# Designing a minibinder against a sigma factor domain protein

A leucine near the end of the target chain lies where the binder's first two helices come together. The target is a bacterial RNA polymerase sigma factor 70 region 4 type 2 domain-containing protein, and the binder has 72 residues.

Target: MNASDSNNADKYPLNTLTLKMYAYLDKQDNDSAQRTLDDIICLLTPPAKGCIHTHIHKPHLLEFEGEILNDLWLALWQNANRPSMRWNLSKGAVCQTWATGILHNKIKDRLRKEKRQNRMIYMATIKDDAKGMELTCTDPEPMVLEQLISMETTERVRSAIKKMPTKYREIFRLKHIDRMKSRDISLQTGISESTICKRLRKGEKILLDLLHNKWD

Starting binder: DDEDDEIMLRLLMDVARKHGKNDPRLRRRIAFLLLILVQRNPGLLPIFARAVREDGDPFLRRVYEAVAREMQ

In silico complex, binder last:
Amino acid sequence: MNASDSNNADKYPLNTLTLKMYAYLDKQDNDSAQRTLDDIICLLTPPAKGCIHTHIHKPHLLEFEGEILNDLWLALWQNANRPSMRWNLSKGAVCQTWATGILHNKIKDRLRKEKRQNRMIYMATIKDDAKGMELTCTDPEPMVLEQLISMETTERVRSAIKKMPTKYREIFRLKHIDRMKSRDISLQTGISESTICKRLRKGEKILLDLLHNKWD
Amino acid sequence: DDEDDEIMLRLLMDVARKHGKNDPRLRRRIAFLLLILVQRNPGLLPIFARAVREDGDPFLRRVYEAVAREMQ
């Protein structure tokens, strides 16, 4: 460590932190290496988020921003523990350019997975007909709008279940998880069978309205 | 929590079985919700498998098979 390395640290702080992390790992000082990774994460997070937002324009995929960032951090740590996979200053690319390349691959992997999943799910929902023509491959672009609606609907349904009074939630649990008949729920809870059926139907109607985008 | 997610999964399956036969938009939306739910909580996959076996609905079986392949 000399004055020249300190001057390069001012210009390329990620280079310096990354080489520092490698040095700690070579000394088998994992605690110091992990603390250095924390500094790397702090430095890289703003440009990494910018890169994600530049390449992901679909709002429902941006909910995976945290997962993509975690994949980047894991890859940086794994590469640091494998000397052949380390960033190499002599190759001419600064560490941030190299790290951005890894991030870009993680973004691409997520986008490919999303397209594959959309196609597979869409194909599973197509009814067979006598001719079988509905099983042909379809353009995933219309599915993107349906995916956005489904993601928003998922959060509204989760919120509705979470806000449900504890007594109503208990009835749904007994009915749908424990698979109890309404009469047996009535005997266990002391609530009339008529009231149990009304509450179950109300919950079903709320879910149907959410699934059809019929919000009050 | 995990119990809320199981309630949601079983409610979605029940709605698909009762109301989905002649409503392909509803079925498609439920299929994506089930995928998202299992992606966020992988522990639901064995629960989903058991529920599909008990239900017997061919649509829900196809959805389970697609979700299970994506979780491999």

That leucine is Leu211. Residues numbered above 72 belong to the target, and the others to the binder unless stated. Every structure and effect here is predicted, with no binding measurements involved. Each variant is built on the current lead and compared with it.

## Glutamate 70 to methionine

What does a nonpolar side chain do in helix 4?

Result: It is predicted to be tolerated, and the lead stays. Glu70 forms a salt bridge with Arg116, whereas methionine packs against Ile121 in a shifted pose. The trade appears even.

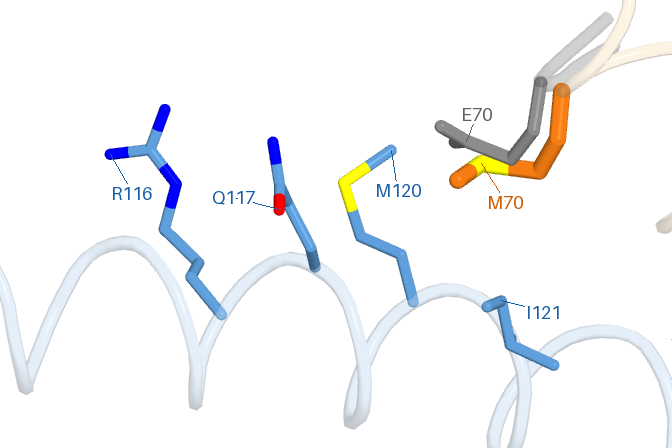
Glutamate 70 to methionine (old side chain gray, new orange) near target Arg116 and Ile121 (blue). Each close-up shows one of several predicted models, with close polar atoms joined by dashes; the discussion ignores those that don't recur across predictions.

## Aspartate 23 to tyrosine, arginine 28 to alanine, arginine 69 to alanine

What follows from removing charges in a loop and helices 2 and 4?

Result: The variant scores below the lead, with no reliable pose. Originally, Asp23 hydrogen-bonds to His212, Arg28 touches Thr125 and Arg69 touches Met120. Alanines probably lack that reach, but no single change can be blamed.

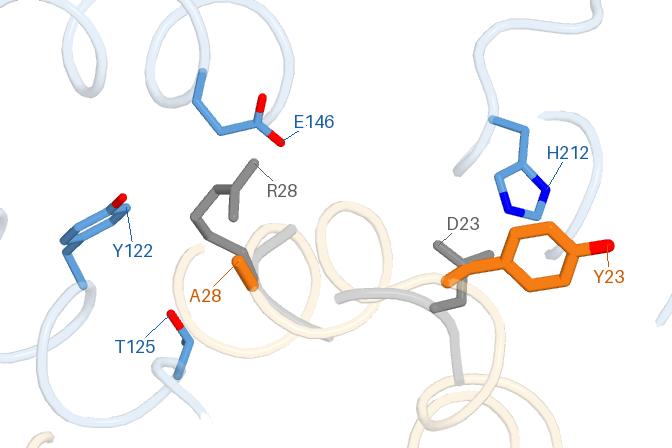
Arginine 28 to alanine and aspartate 23 to tyrosine, overlaid on the earlier pose, with Thr125 and His212.

## Isoleucine 7 to lysine

How does a positive charge fare here in helix 1?

Result: The predicted loss is large. Ile7 lies against Arg173 and Ile177, while the lysine variant cannot be placed with confidence. Lysine probably puts charge into a greasy contact beside an already positive arginine.

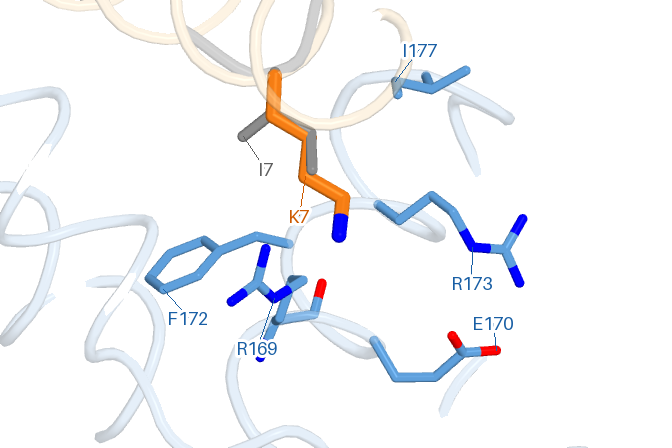
Isoleucine 7 to lysine, overlaid on the earlier pose, with Arg173 and Ile177.

## Arginine 10 to tyrosine

And an aromatic ring one turn further along?

Result: The variant scores level with the lead, which stays. Arg10 touches His176 and Ile177, close to the like-charged Arg179. Tyrosine keeps only His176, so reduced repulsion may offset lost packing.

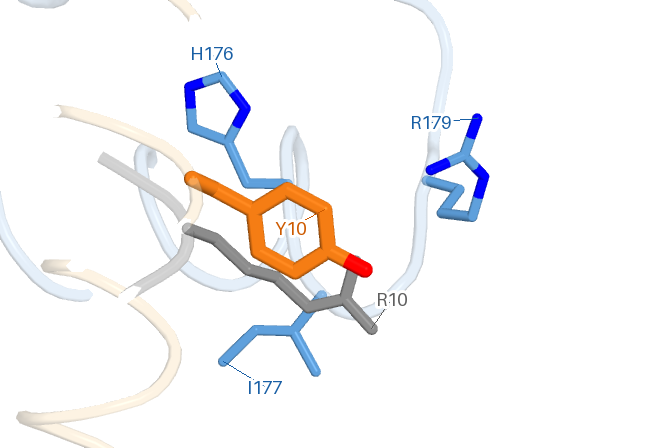
Arginine 10 to tyrosine, with His176, Ile177 and Arg179.

## Histidine 19 to tyrosine, asparagine 22 to glycine

How does the end of helix 1 respond?

Result: The pair is predicted to be tolerated, leaving the lead unchanged. Tyrosine keeps histidine's contact with Leu208 but not its hydrogen bond to Glu204, suggesting that bond is dispensable. Asn22 only grazes Lys127, so glycine sacrifices little.

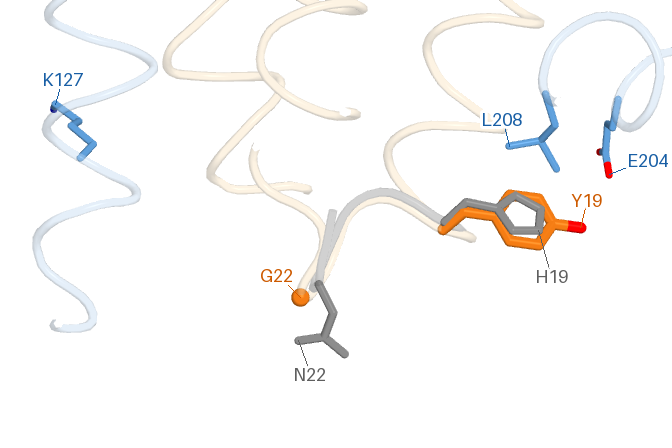
Histidine 19 to tyrosine and asparagine 22 to glycine, with Lys127, Glu204 and Leu208.

## Histidine 19 to aspartate, arginine 29 to phenylalanine, arginine 40 to tyrosine

What if helix 1 gains an acid and helix 2 exchanges arginines for rings?

Result: The variant is far less likely to bind, by the model, and has no dependable pose. Rings cannot reproduce the salt bridges from Arg29 to Glu146 and Arg40 to Glu155, and aspartate may repel Glu204. Any of these could contribute.

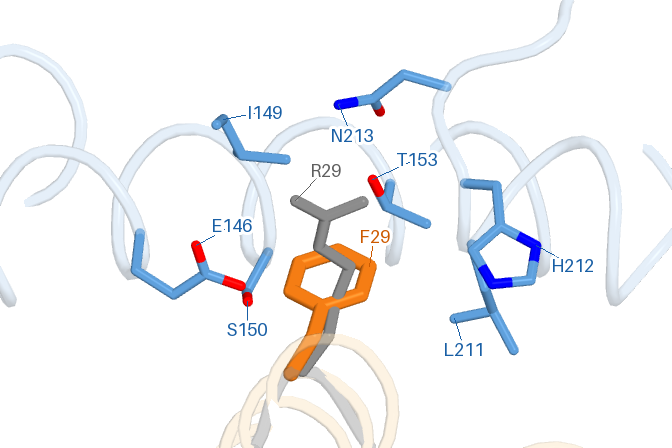
Arginine 29 to phenylalanine, overlaid on the earlier pose, with Glu146, Ile149 and Leu211.

## Leucine 37 to methionine, valine 67 to isoleucine

What do conservative changes in helices 2 and 4 bring?

Result: They bring a predicted gain and become the current lead. Position 37 stays marginal, brushing Thr154 instead of Arg158. Ile67 reaches Ile121, where the smaller valine has no steady contact. That nonpolar packing may help, though neither change is tested alone.

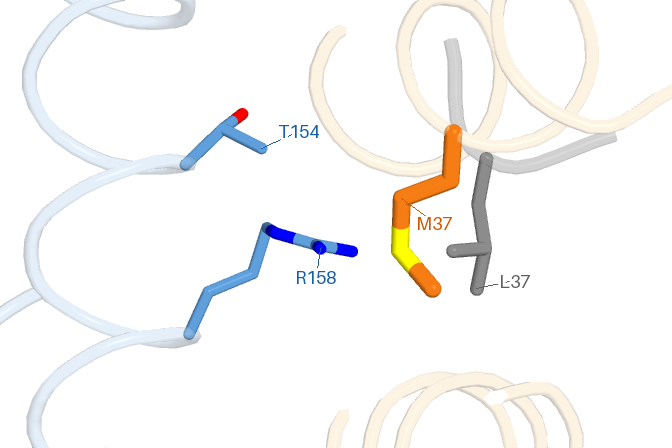
Leucine 37 to methionine, with Thr154 and Arg158.

## Leucine 33 to histidine, isoleucine 36 to tyrosine

How do polar rings fare in the middle of helix 2?

Result: The variant scores below the lead. The original side chains pack along Ser150, Met151, Thr153 and Thr154. Histidine adds hydrogen bonds to Thr154 and the Ser150 backbone, and tyrosine one to Glu155. These may not repay the cost of burying polar groups.

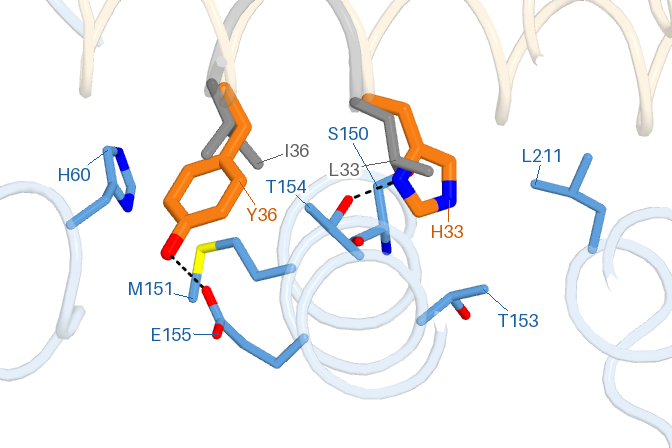
Leucine 33 to histidine and isoleucine 36 to tyrosine, with Ser150, Thr154 and Glu155.

## Glutamate 6 to alanine, aspartate 14 to serine, glutamate 70 to glutamine

What does neutralizing acids in helices 1 and 4 do?

Result: The predicted effect is neutral, so the lead stays. Ala6 barely reaches Ile177, and Gln70 gives up packing on Gln117. Ser14 hydrogen-bonds to Glu204 where aspartate meets a like charge, perhaps compensating.

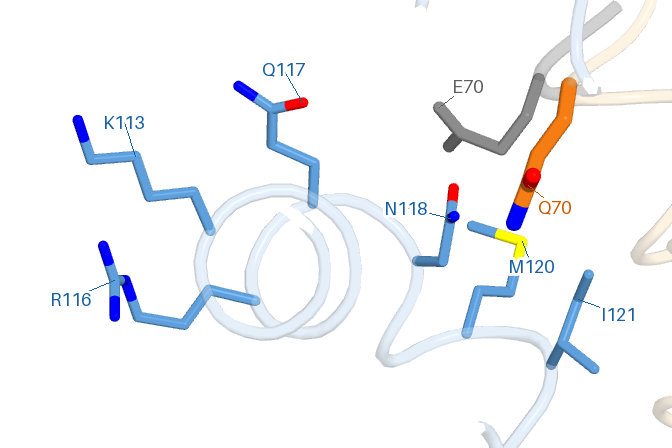
Glutamate 70 to glutamine, with Gln117, Asn118 and Ile121.

## Leucine 26 to tyrosine

What happens with a larger side chain early in helix 2?

Result: It is predicted to be damaging. Tyrosine keeps leucine's contact with Leu211, adds Leu208 and hydrogen-bonds to His212. However, binder Leu12 loses Leu211 and Val15 loses Leu208, suggesting that the ring displaces its neighbors.

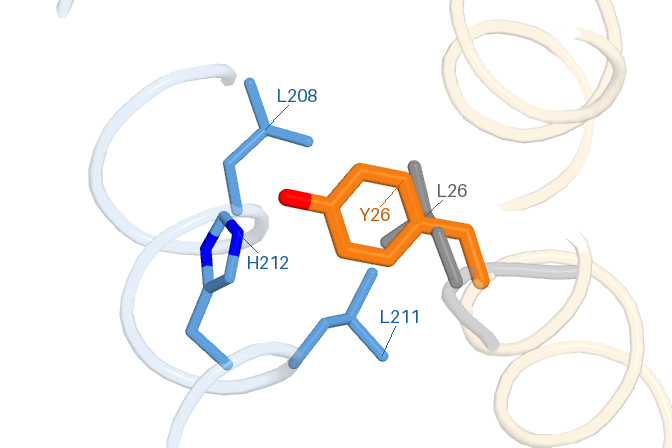
Leucine 26 to tyrosine, with Leu208, Leu211 and His212.

## Aspartate 5 to phenylalanine, alanine 31 to methionine

How does added nonpolar bulk in helices 1 and 2 fare?

Result: The outcome is a predicted loss. Phenylalanine replaces aspartate's salt bridge to Arg158 with simple packing, and methionine loses alanine's light touch on Ile121 and Thr125. The pose shifts, and the bridge from Arg29 to Glu146 also disappears.

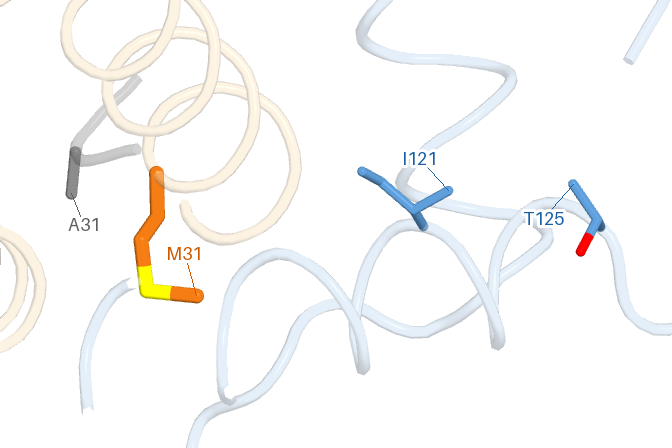
Alanine 31 to methionine, with Ile121 and Thr125.

## Aspartate 5 to serine, phenylalanine 59 to aspartate

What about small polar residues in helices 1 and 4?

Result: This variant is less likely to bind, by the model. Serine offers Arg158 a hydrogen bond in place of the salt bridge. Asp59 loses the ring's packing on Thr125 and barely meets Lys127, and the pose moves. Either change could be responsible.

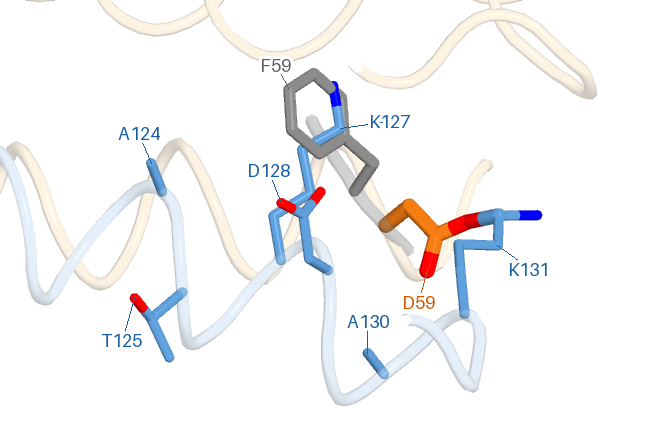
Phenylalanine 59 to aspartate, with Thr125 and Lys127.

## Leucine 11 to phenylalanine, aspartate 23 to glycine, glutamate 54 to arginine

What comes of a ring in helix 1, a flexible loop residue and a charge reversal in helix 3?

Result: The combination is predicted to be advantageous and becomes the current lead. Leu11 touches His176, whereas phenylalanine rests on Glu204 and Leu207, and Ile7 gains Ile161 and Phe172. Gly23 drops the His212 hydrogen bond, and Arg54 turns a salt bridge with Arg179 into a like-charge pairing. Better packing may outweigh those costs, but no change is isolated.

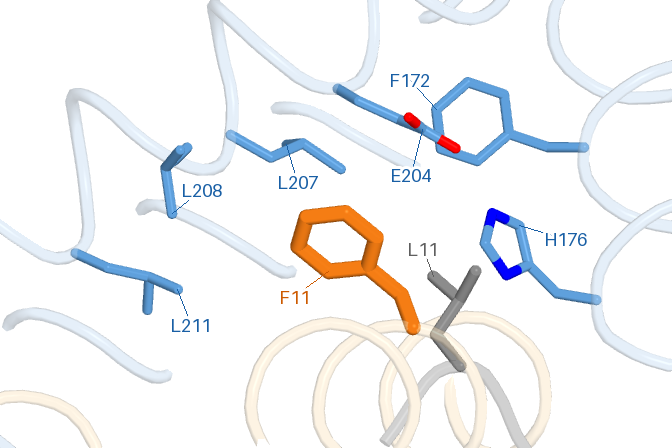
Leucine 11 to phenylalanine, with His176, Glu204 and Leu207.

## Leucine 12 to proline, leucine 26 to phenylalanine

How does the binder respond to replacing leucines in helices 1 and 2?

Result: It scores far below the lead. Both leucines touch Leu211. Pro12 contacts Leu207 instead, while Phe26 keeps Leu211 and trades His212 for Leu208. Proline may distort helix 1, and the ring may crowd this corner as tyrosine seems to.

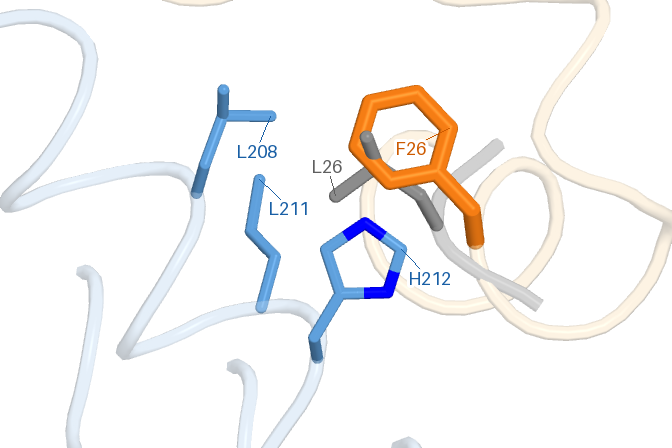
Leucine 26 to phenylalanine, with the old binder overlaid on the new pose, near Leu208, Leu211 and His212.

## Aspartate 14 to asparagine, arginine 29 to glutamate

What if helix 1 loses a charge and helix 2 has one reversed?

Result: A large predicted loss follows, with no trustworthy pose. In the lead, Asp14 bonds to His176 and Arg179, while Arg29 pairs with Glu146 and hydrogen-bonds to the Leu211 backbone. Glutamate would repel Glu146. Since an earlier variant tolerates serine at 14, position 29 is the likelier cause.

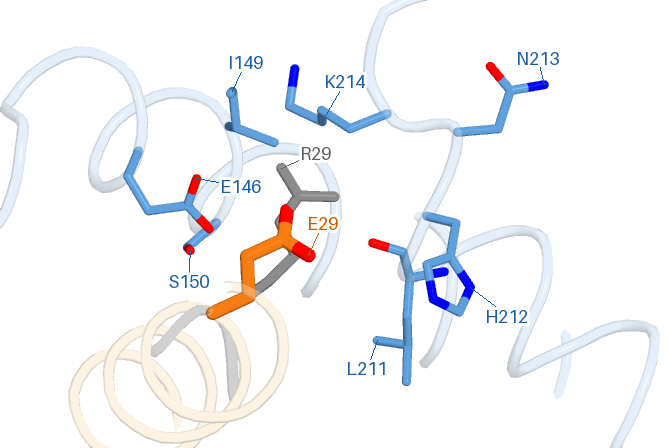
Arginine 29 to glutamate, overlaid on the earlier pose, with Glu146 and Leu211.

## Leucine 33 to isoleucine

What does moving a side-chain branch do in helix 2?

Result: The variant scores above the current lead and replaces it. Isoleucine keeps leucine's contacts with Ser150 and Thr153 and adds Thr154. Earlier leucine and histidine versions also reach Thr154, so nonpolar shape probably matters more than that contact alone.

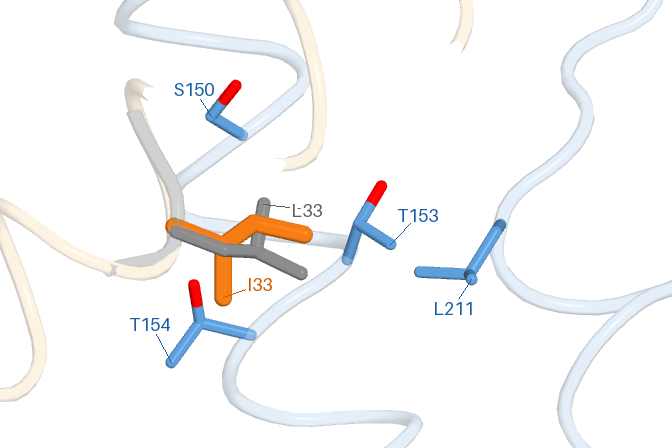
Leucine 33 to isoleucine, with the old binder overlaid on the new pose, near Ser150, Thr153 and Thr154.

## The resulting design

The best design carries Phe11, Gly23, Ile33, Met37, Arg54 and Ile67. It is far more likely to bind than the start, by the model, and its predicted interface is confident.

Final binder: DDEDDEIMLRFLMDVARKHGKNGPRLRRRIAFILLIMVQRNPGLLPIFARAVRRDGDPFLRRVYEAIAREMQ

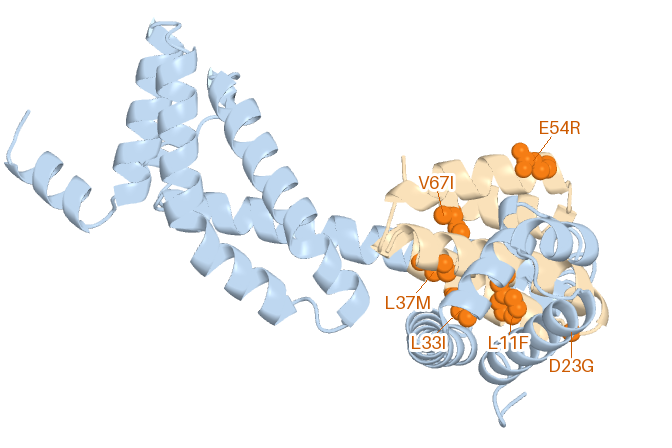
The final complex, with the target pale blue, the binder pale orange and changed side chains as orange spheres.

## What this target wants

The predictions favor nonpolar packing flanked by matched charges. In helix 1, Ile7 fits against Ile161, Phe172 and Ile177, and Phe11 against Leu207. Leucines at 12 and 26 suit Leu211, while isoleucines at 33 and 36 suit the stretch from Ser150 to Thr154. In helix 4, Phe59 meets Thr125 and Ile67 meets Ile121.

Arg29 paired with Glu146 appears important, and Arg40 with Glu155 may be, although both are changed only in combination. Positions 10 and 70 are more forgiving.

The predictions argue against lysine at 7 and tyrosine at 26. With less certainty, they disfavor proline at 12, polar rings at 33 and 36, and replacing Asp5 or Arg29. Extra hydrogen bonds alone do not ensure a predicted gain.